Designing a nanobody against a bacterial cupin domain-containing protein

The target, a bacterial cupin domain-containing protein: MKKNANLYDPSSASLSEEVTETLYVDEWVRIERIISTGQASPEGFWYDQKENEWVCVLEGQGAIQWEDGSTKVLDRGEWVLIPAHVRHRVLSTSATPPCIWLAFFWKC

The starting nanobody (numbered sequentially, as is the target): EVQLVESGGGLVQPGRSLTLSCAASGFTVSTSTMGWYRQAPGKQRELVALIKNVITDYADSVKGRFTISRDNAKNSIYLQMNSLRPEDTALYYCAKAPMPGLFWGEEQYGYWGQGTQVTVSS

Co-folded model of the target and the binder:
């Protein structure tokens, strides 16, 4: 039976760390909801993923920085596609309200 | 403060089993990216197994012999090591990435325990 879930419900959020929930996964795709409360990637950390990633902000604000120094600030409803192996980091996330991300990952 | 405390290492004969434990504090393991790494003398530290939520992955050299698992109530992860071989001899580390993801590179893990020694010798 399908669970009635609300992507905007931040009740699982943590003040100490980002919380990731796997919404769906199979051999082709992974879908996650991520709730940040001000967490950001530590200095020197870069994501380098085997998957392509499509990610949007459902609530709050999140900012992504690329290796070339460019940034994109995502407000509610905004999204970005990050191809596999494109290095990036989370520059900042809002705490009030929490930043709620919805992310899709798939392999080439 | 993030802390990781490994235990369960020891000296065992080839073909035997060991279970490593990693007790975590300062974060919730159930939604974190965590891994077991090992470093044999004279070698680089290498990923053994990783876990994120319901997804696990393993180094080819340990597939079918090692199993990573999690106990959310104890906020701990484990590494069940079966059919141990002399080449499994290493210092085993529990690690946590500071950001969620599936990470095979050690540079993407920011928190490390002190390690627990596993020695497989006849």
């Amino acid at each position: 039976m399908k669970k009635n879930a609300n992507l905007y419900d931040p009740s699982s959020a943590s003040l100490s760390e980002e919380v990731t929930e796997t919404l769906y996964v199979d051999e082709w795709v992974r879908i996650e909801r991520i709730i940040s409360t001000g967490q950001a990637s530590p200095e020197g950390f870069w994501y380098d993923q085997k998957e392509n990633e499509w990610v949007c902000v459902l609530e709050g604000q999140g900012a992504i920085q690329w290796e070339d120094g460019s940034t994109k600030v995502l407000d509610r409803g905004e999204w970005v596609l990050i191809p596999a192996h494109v290095r990036h980091r989370v520059l900042s996330t809002s705490a009030t309200p929490p930043c709620i991300w919805l992310a899709f990952f798939w392999k080439c | 403060e993030v802390q990781l405390v490994e235990s369960g290492g020891g000296l065992v004969q080839p073909g035997r089993s060991l279970t490593l434990s990693c007790a975590a504090s300062g974060f919730t393991v159930s939604t974190s990216t965590m891994g077991w790494y090992r470093q044999a003398p004279g070698k680089q530290r290498e990923l053994v197994a990783l876990i994120k939520n319901v997804i696990t992955d393993y180094a080819d050299s340990v597939k079918g012999r090692f199993t990573i698992s999690r106990d959310n109530a104890k906020n701990s992860i484990y590494l069940q090591m079966n059919s141990l071989r002399p080449e499994d001899t290493a210092l085993y580390y529990c690690a946590k990435a500071p950001m969620p993801g599936l990470f095979w590179g050690e540079e993407q893990y920011g928190y490390w325990g002190q390690g627990t020694q596993v020695t497989v010798s006849s």

Every verdict on binding here comes from a prediction, and the structures, too, are computed rather than measured.

1. What happens when the binder's CDR3 loop takes L102R and W104E? The pair is predicted to be strongly deleterious, so the starting nanobody remains the working design. Originally, L102 rests against target R30 and W104 against target K50. The candidate swaps both hydrophobic side chains for charged ones and cannot be placed reliably on the target, so there are no new contacts to show which is responsible.

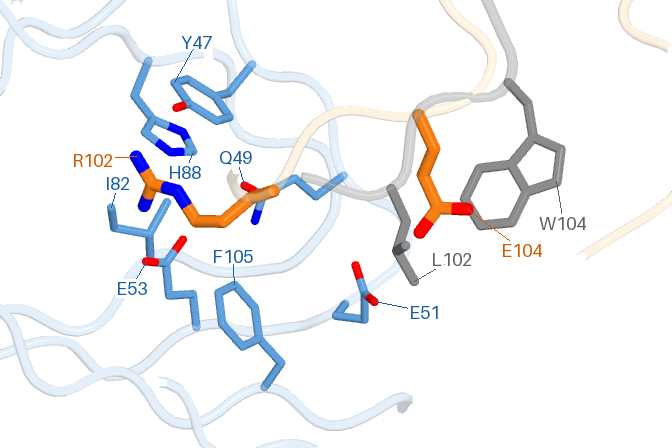
L102R and W104E overlaid on the earlier pose near target Y47, Q49 and E51, with old side chains gray, new ones orange and target residues blue. In every panel, a dashed line is a polar contact in that particular model; a bond that most other predictions lack is treated as absent in the text.

2. How does L102R fare alongside K52Y in CDR2 and Q108Y in CDR3? The modelled interaction gets stronger, and all three enter the working design. K52 pairs with target E32 but sits near the positive target R30; Y52 sheds that charge, packing against and hydrogen-bonding to target T20 and E32. Y108 keeps target F45, adds Y47, and moves a hydrogen bond from the target backbone at W46 to D48. The tyrosines plausibly outweigh a few lost contacts and the like charges of binder R102 and target R30, though neither is tested alone.

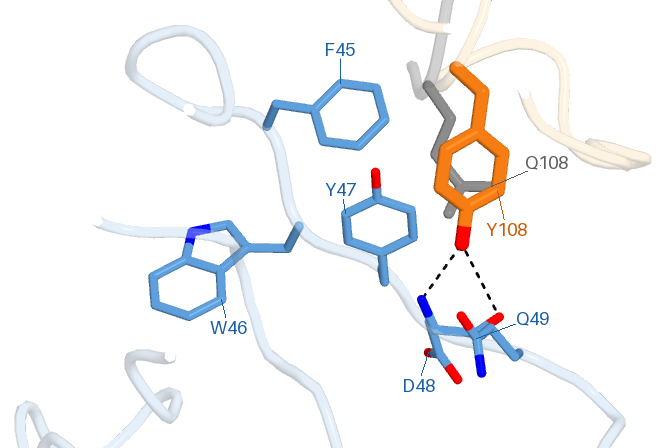
Q108Y beside target F45, W46, Y47 and D48.

3. Do two asparagines, S32N in CDR1 and P100N in CDR3, help or hurt? They are expected to hurt and are dropped. N32 gains a hydrogen bond to target E17, but N100 only grazes target E18 and T20, where proline packs. Binder Y52 and N53 also lose their hydrogen bonds to target T20, suggesting that the rigid proline helps seat the neighboring loop.

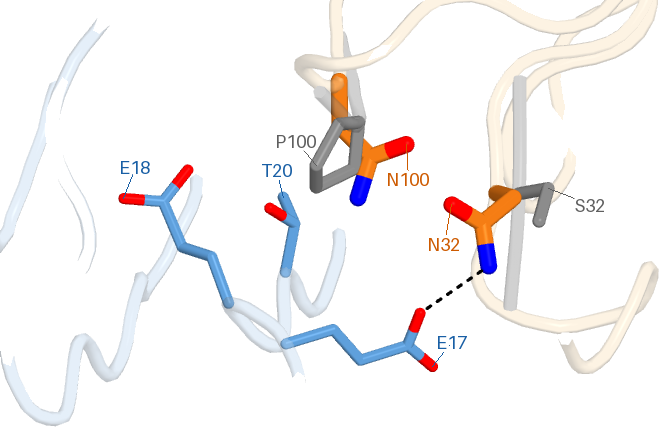
P100N and S32N with target E17, E18 and T20.

4. What do P98L and W104Q do in CDR3? They are predicted to be beneficial and are carried forward. P98 touches target P42 and F45, whereas L98 lies against F45 alone. W104 has no stable contact by now, and Q104 just brushes target K50, while binder M99 trades target S41 for E18. Leucine may suit the aromatic ring, but the contacts do not clearly explain the gain.

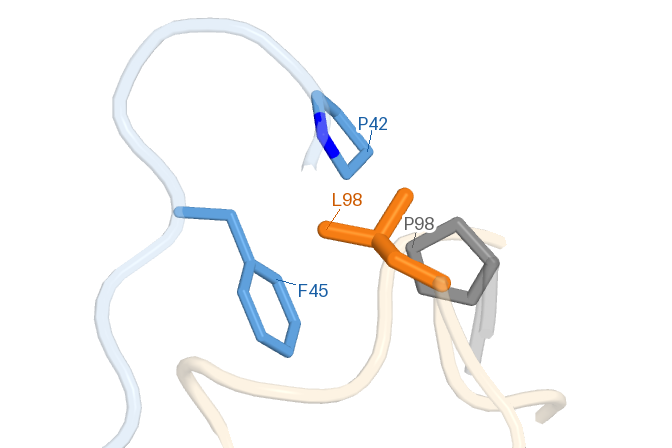
P98L next to target P42 and F45.

5. What follows from F27R in CDR1 with M99N in CDR3? This candidate is inferior by the score and is set aside. Unlike F27, R27 engages the target, forming a salt bridge to its E17, as does binder K96. However, N99 gives up methionine's packing against target E18, P42 and F45, and binder F103 loses target F45. The added charge pairs apparently cannot replace that packing.

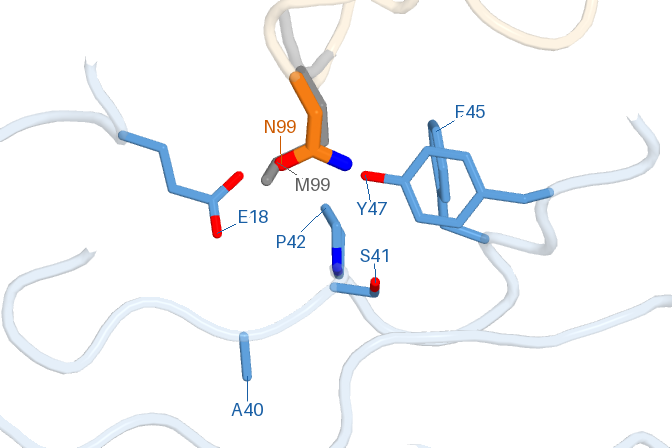
M99N among target E18, P42, F45 and Y47.

6. How does CDR2 respond to Y52H and V54W? The modelled interaction gets much weaker, and neither is kept. In the working design, Y52 bonds to target T20 and E32 while V54 sits against target T22. Histidine may lack the reach and tryptophan may be too bulky, but the candidate has no trustworthy pose in which to check.

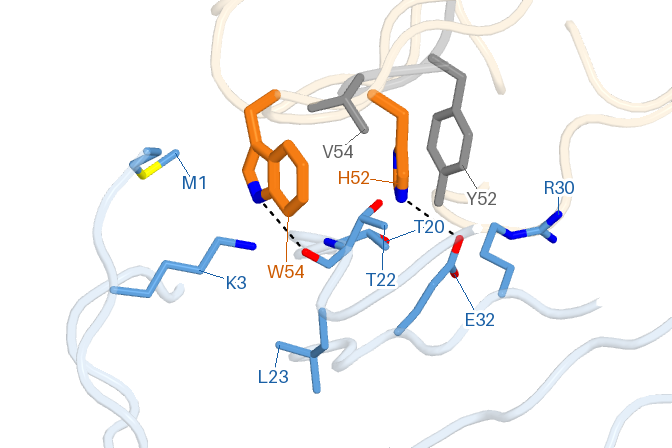
Y52H and V54W near target T20, T22, R30 and E32.

7. What about N53S and I55L in CDR2, together with M99F? These are expected to hurt badly, so the working design stands. They disturb three sites at once: N53's hydrogen bonds to target T20 and T22, I55's contact with target V25, and M99's packing against target E18, P42 and F45. No dependable complex emerges to apportion the damage.

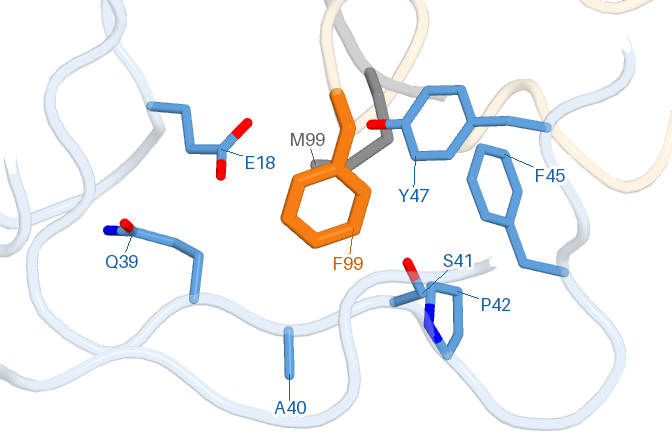
M99F with target E18, A40, S41, P42 and F45.

8. And if M99F is paired with V54T? The pair is predicted to be highly deleterious and is discarded. Threonine puts a hydroxyl where valine meets target T22, and phenylalanine replaces a flexible chain with a rigid ring beside target P42 and F45. The placement is again uncertain. Suspicion falls on F99, common to both candidates, although it never appears alone.

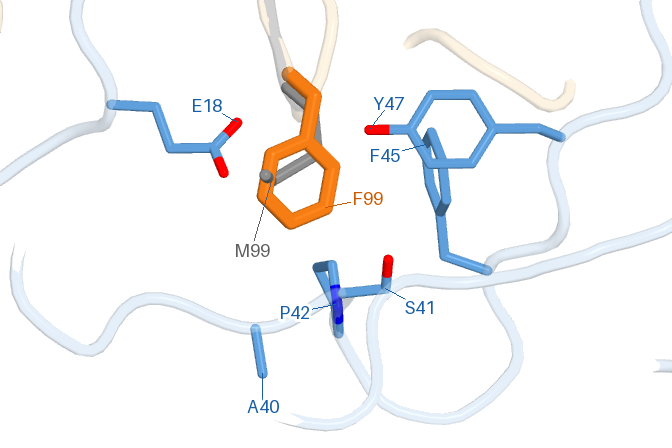
M99F overlaid on the earlier pose near target P42, F45 and Y47.

9. What comes of one substitution in each loop, S32A, I55L and F103W? The candidate is far inferior by the score and goes no further. A32 loses a faint contact with target E17, and L55 still meets target V25. W103 retains target Y47 but not F45, while binder P100 gains target E18. These modest shifts do not account for so large a drop.

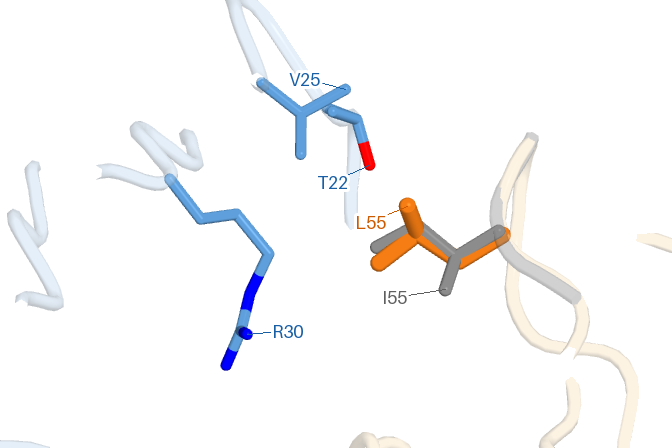
I55L beside target T22, V25 and R30.

10. Which way do Y52W and I55L move the prediction? The modelled interaction becomes far weaker, leaving the working design unchanged. W52 still packs against target T20 and E32 but, lacking tyrosine's hydroxyl, bonds to neither. L55 shifts from target V25 to R30, and binder R102 exchanges its packing on R30 for a salt bridge with target E51. The missing hydrogen bonds are a likely cost, though L55 may contribute.

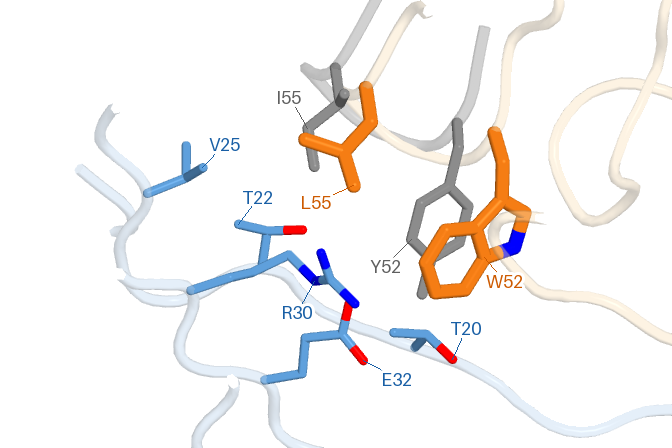
Y52W and I55L with target T20, V25, R30 and E32.

11. How do N53T, V54L and L98I compare with the residues they replace? Together they are expected to hurt greatly, and none is retained. T53 bonds to target T22 only, whereas N53 also reaches T20, and the larger L54 scarcely meets T22. I98 keeps target F45, but binder M99 loses target E18. The CDR2 tip seems to need a particular shape against this target strand, even when its chemistry is preserved.

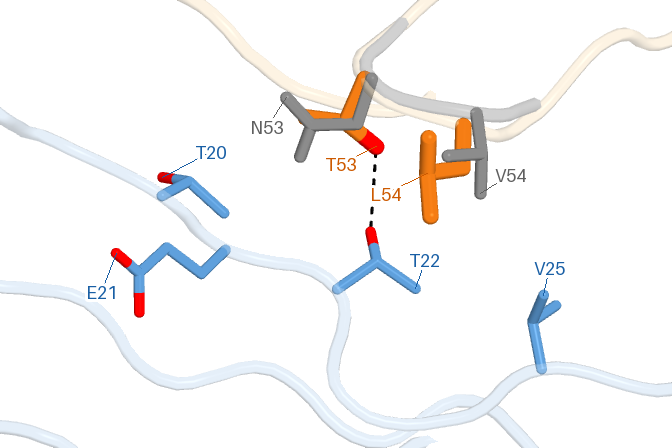
N53T and V54L along target T20, E21, T22 and V25.

12. What is the effect of F27I, Y52N and I55L? The set is predicted to be severely deleterious and is rejected. F27 has no steady contact to lose, but Y52 engages target T20 and E32, and I55 touches target V25. Asparagine is polar yet probably too short to stand in for tyrosine, an inference that lacks a reliable pose to support it.

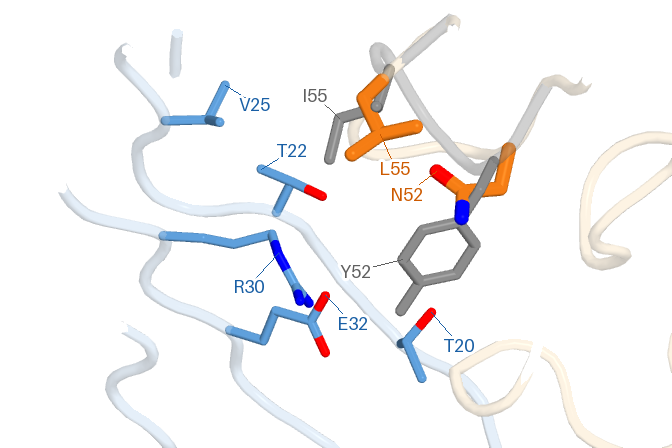
Y52N and I55L overlaid on the earlier pose near target T20, V25 and E32.

13. Where do T31N in CDR1 and F103L in CDR3 lead? This candidate is superior by the score and becomes the working design. N31 packs against target E17, which T31 only skims, and binder T28 gains a hydrogen bond to the same glutamate. L103 keeps target Y47 and releases F45, while binder M99 trades target E18 for A40 and S41. Neutral polar groups around E17 and a resettled methionine could both contribute.

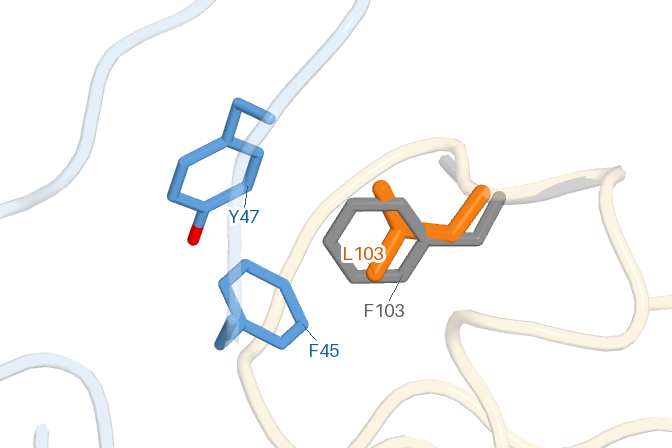
F103L beside target F45 and Y47.

14. What if Y52K and Y108Q restore two starting residues, with R102I added? The modelled interaction gets weaker, so the working design is kept. I102 removes a like charge beside target R30 but hardly touches it, and K52 brings one back along with its salt bridge to target E32. Q108 bonds to the target backbone at W46 instead of D48, and binder T28 loses a bond to target E17. This fits the earlier case for the tyrosines.

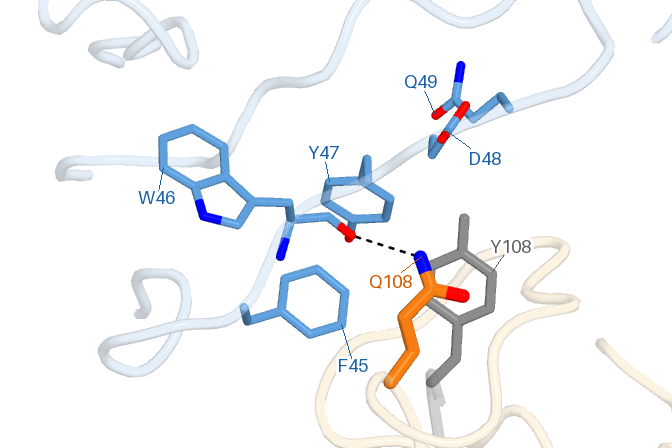
Y108Q with target F45, W46 and D48.

15. How do V54N, P100L and Y108H perform together? They are expected to hurt considerably and are not adopted. N54 loses valine's contact with target T22, H108 bonds to the target backbone at W46 rather than D48, and binder T28 loses a bond to target E17. L100 preserves proline's contacts and adds target E18, so any cost there may lie in loop flexibility.

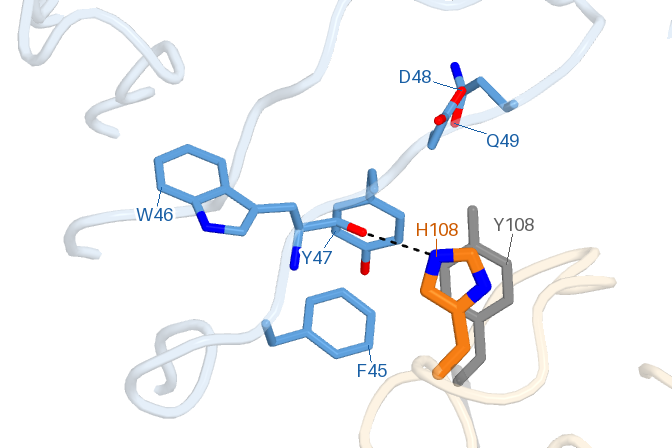
Y108H with target F45, W46 and D48.

16. What does the model make of Y52K, L98W and Y108D? The candidate is markedly inferior by the score and is abandoned. Y52 normally bonds to target T20 and E32, while L98 and Y108 both lean on target F45. Tryptophan could crowd that ring, and aspartate could be repelled by target D48, but the new pose is too uncertain to tell.

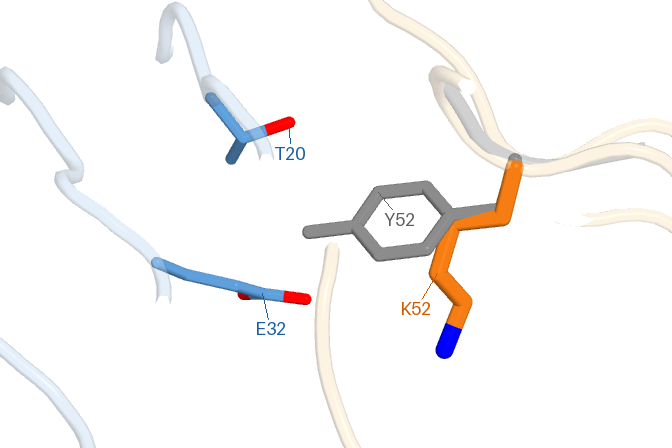
Y52K overlaid on the earlier pose beside target T20 and E32.

17. Is the combination of N31T, V54A and T56I a gain or a loss? It is predicted to be deleterious, and the working design stays. T31 makes only glancing contact with target E17, where N31 packs, and binder T28 loses a hydrogen bond there, reversing the changes seen with T31N. A54 still touches target T22, but binder N53 no longer bonds to it. Position 56 has no stable contact either way, making the other two substitutions likelier causes.

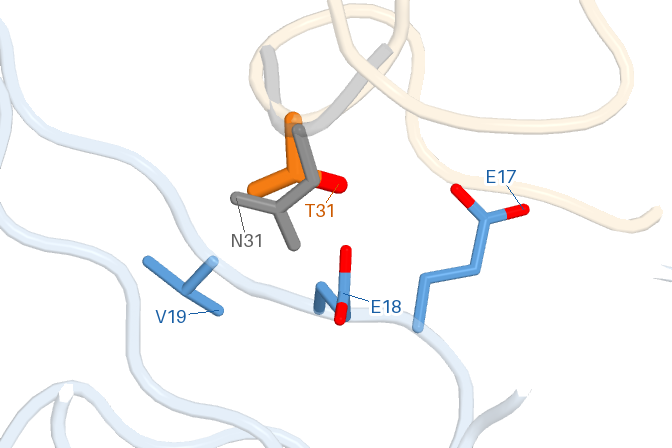
N31T near target E17, E18 and V19.

18. What results from T28D and S32D in CDR1, plus L98G? The modelled interaction weakens sharply, and the substitutions are dropped. T28 hydrogen-bonds to target E17 and S32 lies near it, so two aspartates would probably repel that glutamate. Glycine also removes the side chain resting on target F45. With no credible pose, both explanations remain tentative.

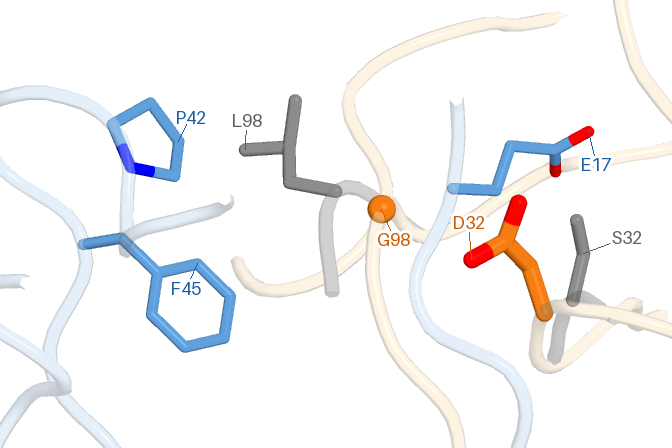
L98G and S32D overlaid on the earlier pose near target E17, P42 and F45.

The best design overall is candidate 13, which carries T31N, K52Y, P98L, L102R, F103L, W104Q and Q108Y. Its interface is confidently modelled and is predicted to be far superior to that of the starting nanobody.

Its sequence: EVQLVESGGGLVQPGRSLTLSCAASGFTVSNSTMGWYRQAPGKQRELVALIYNVITDYADSVKGRFTISRDNAKNSIYLQMNSLRPEDTALYYCAKALMPGRLQGEEYYGYWGQGTQVTVSS

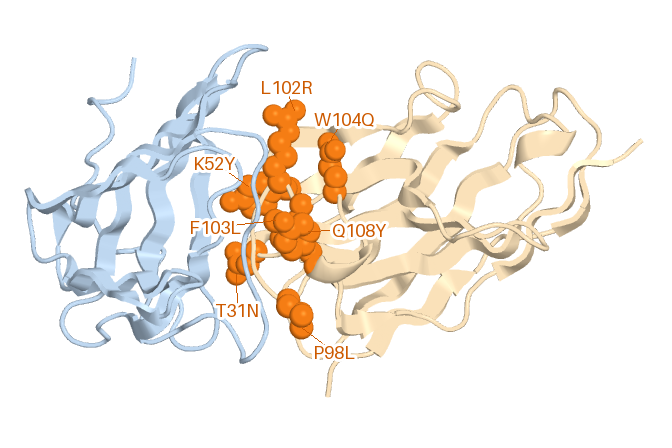
The whole final complex, with the target pale blue, the binder pale orange and side chains that differ from the start as orange spheres.

Against this target's strands, the predictions favor a closely fitted CDR2. That means tyrosine at 52 to pack against and bond with target T20 and E32, asparagine at 53 to bridge target T20 and T22, compact valine at 54 on target T22, and isoleucine at 55 against target V25 and R30. In CDR1, they favor neutral polar T28 and N31 around target E17.

For the target loop containing F45 and Y47, they favor hydrophobic packing from binder L98, flexible M99, P100 and L103, with Y108 lying on target F45 and reaching the backbone of D48. Binder R102 is tolerated beside target R30, but is not shown to help.

The predictions argue against acids near target E17, a short polar or aromatic residue at 99, leucine at 55, and replacing either interface tyrosine or V54. New salt bridges to target E17 or E51 do not rescue candidates that lose packing or hydrogen bonds elsewhere. Because every candidate combines substitutions, each single-position preference is an inference.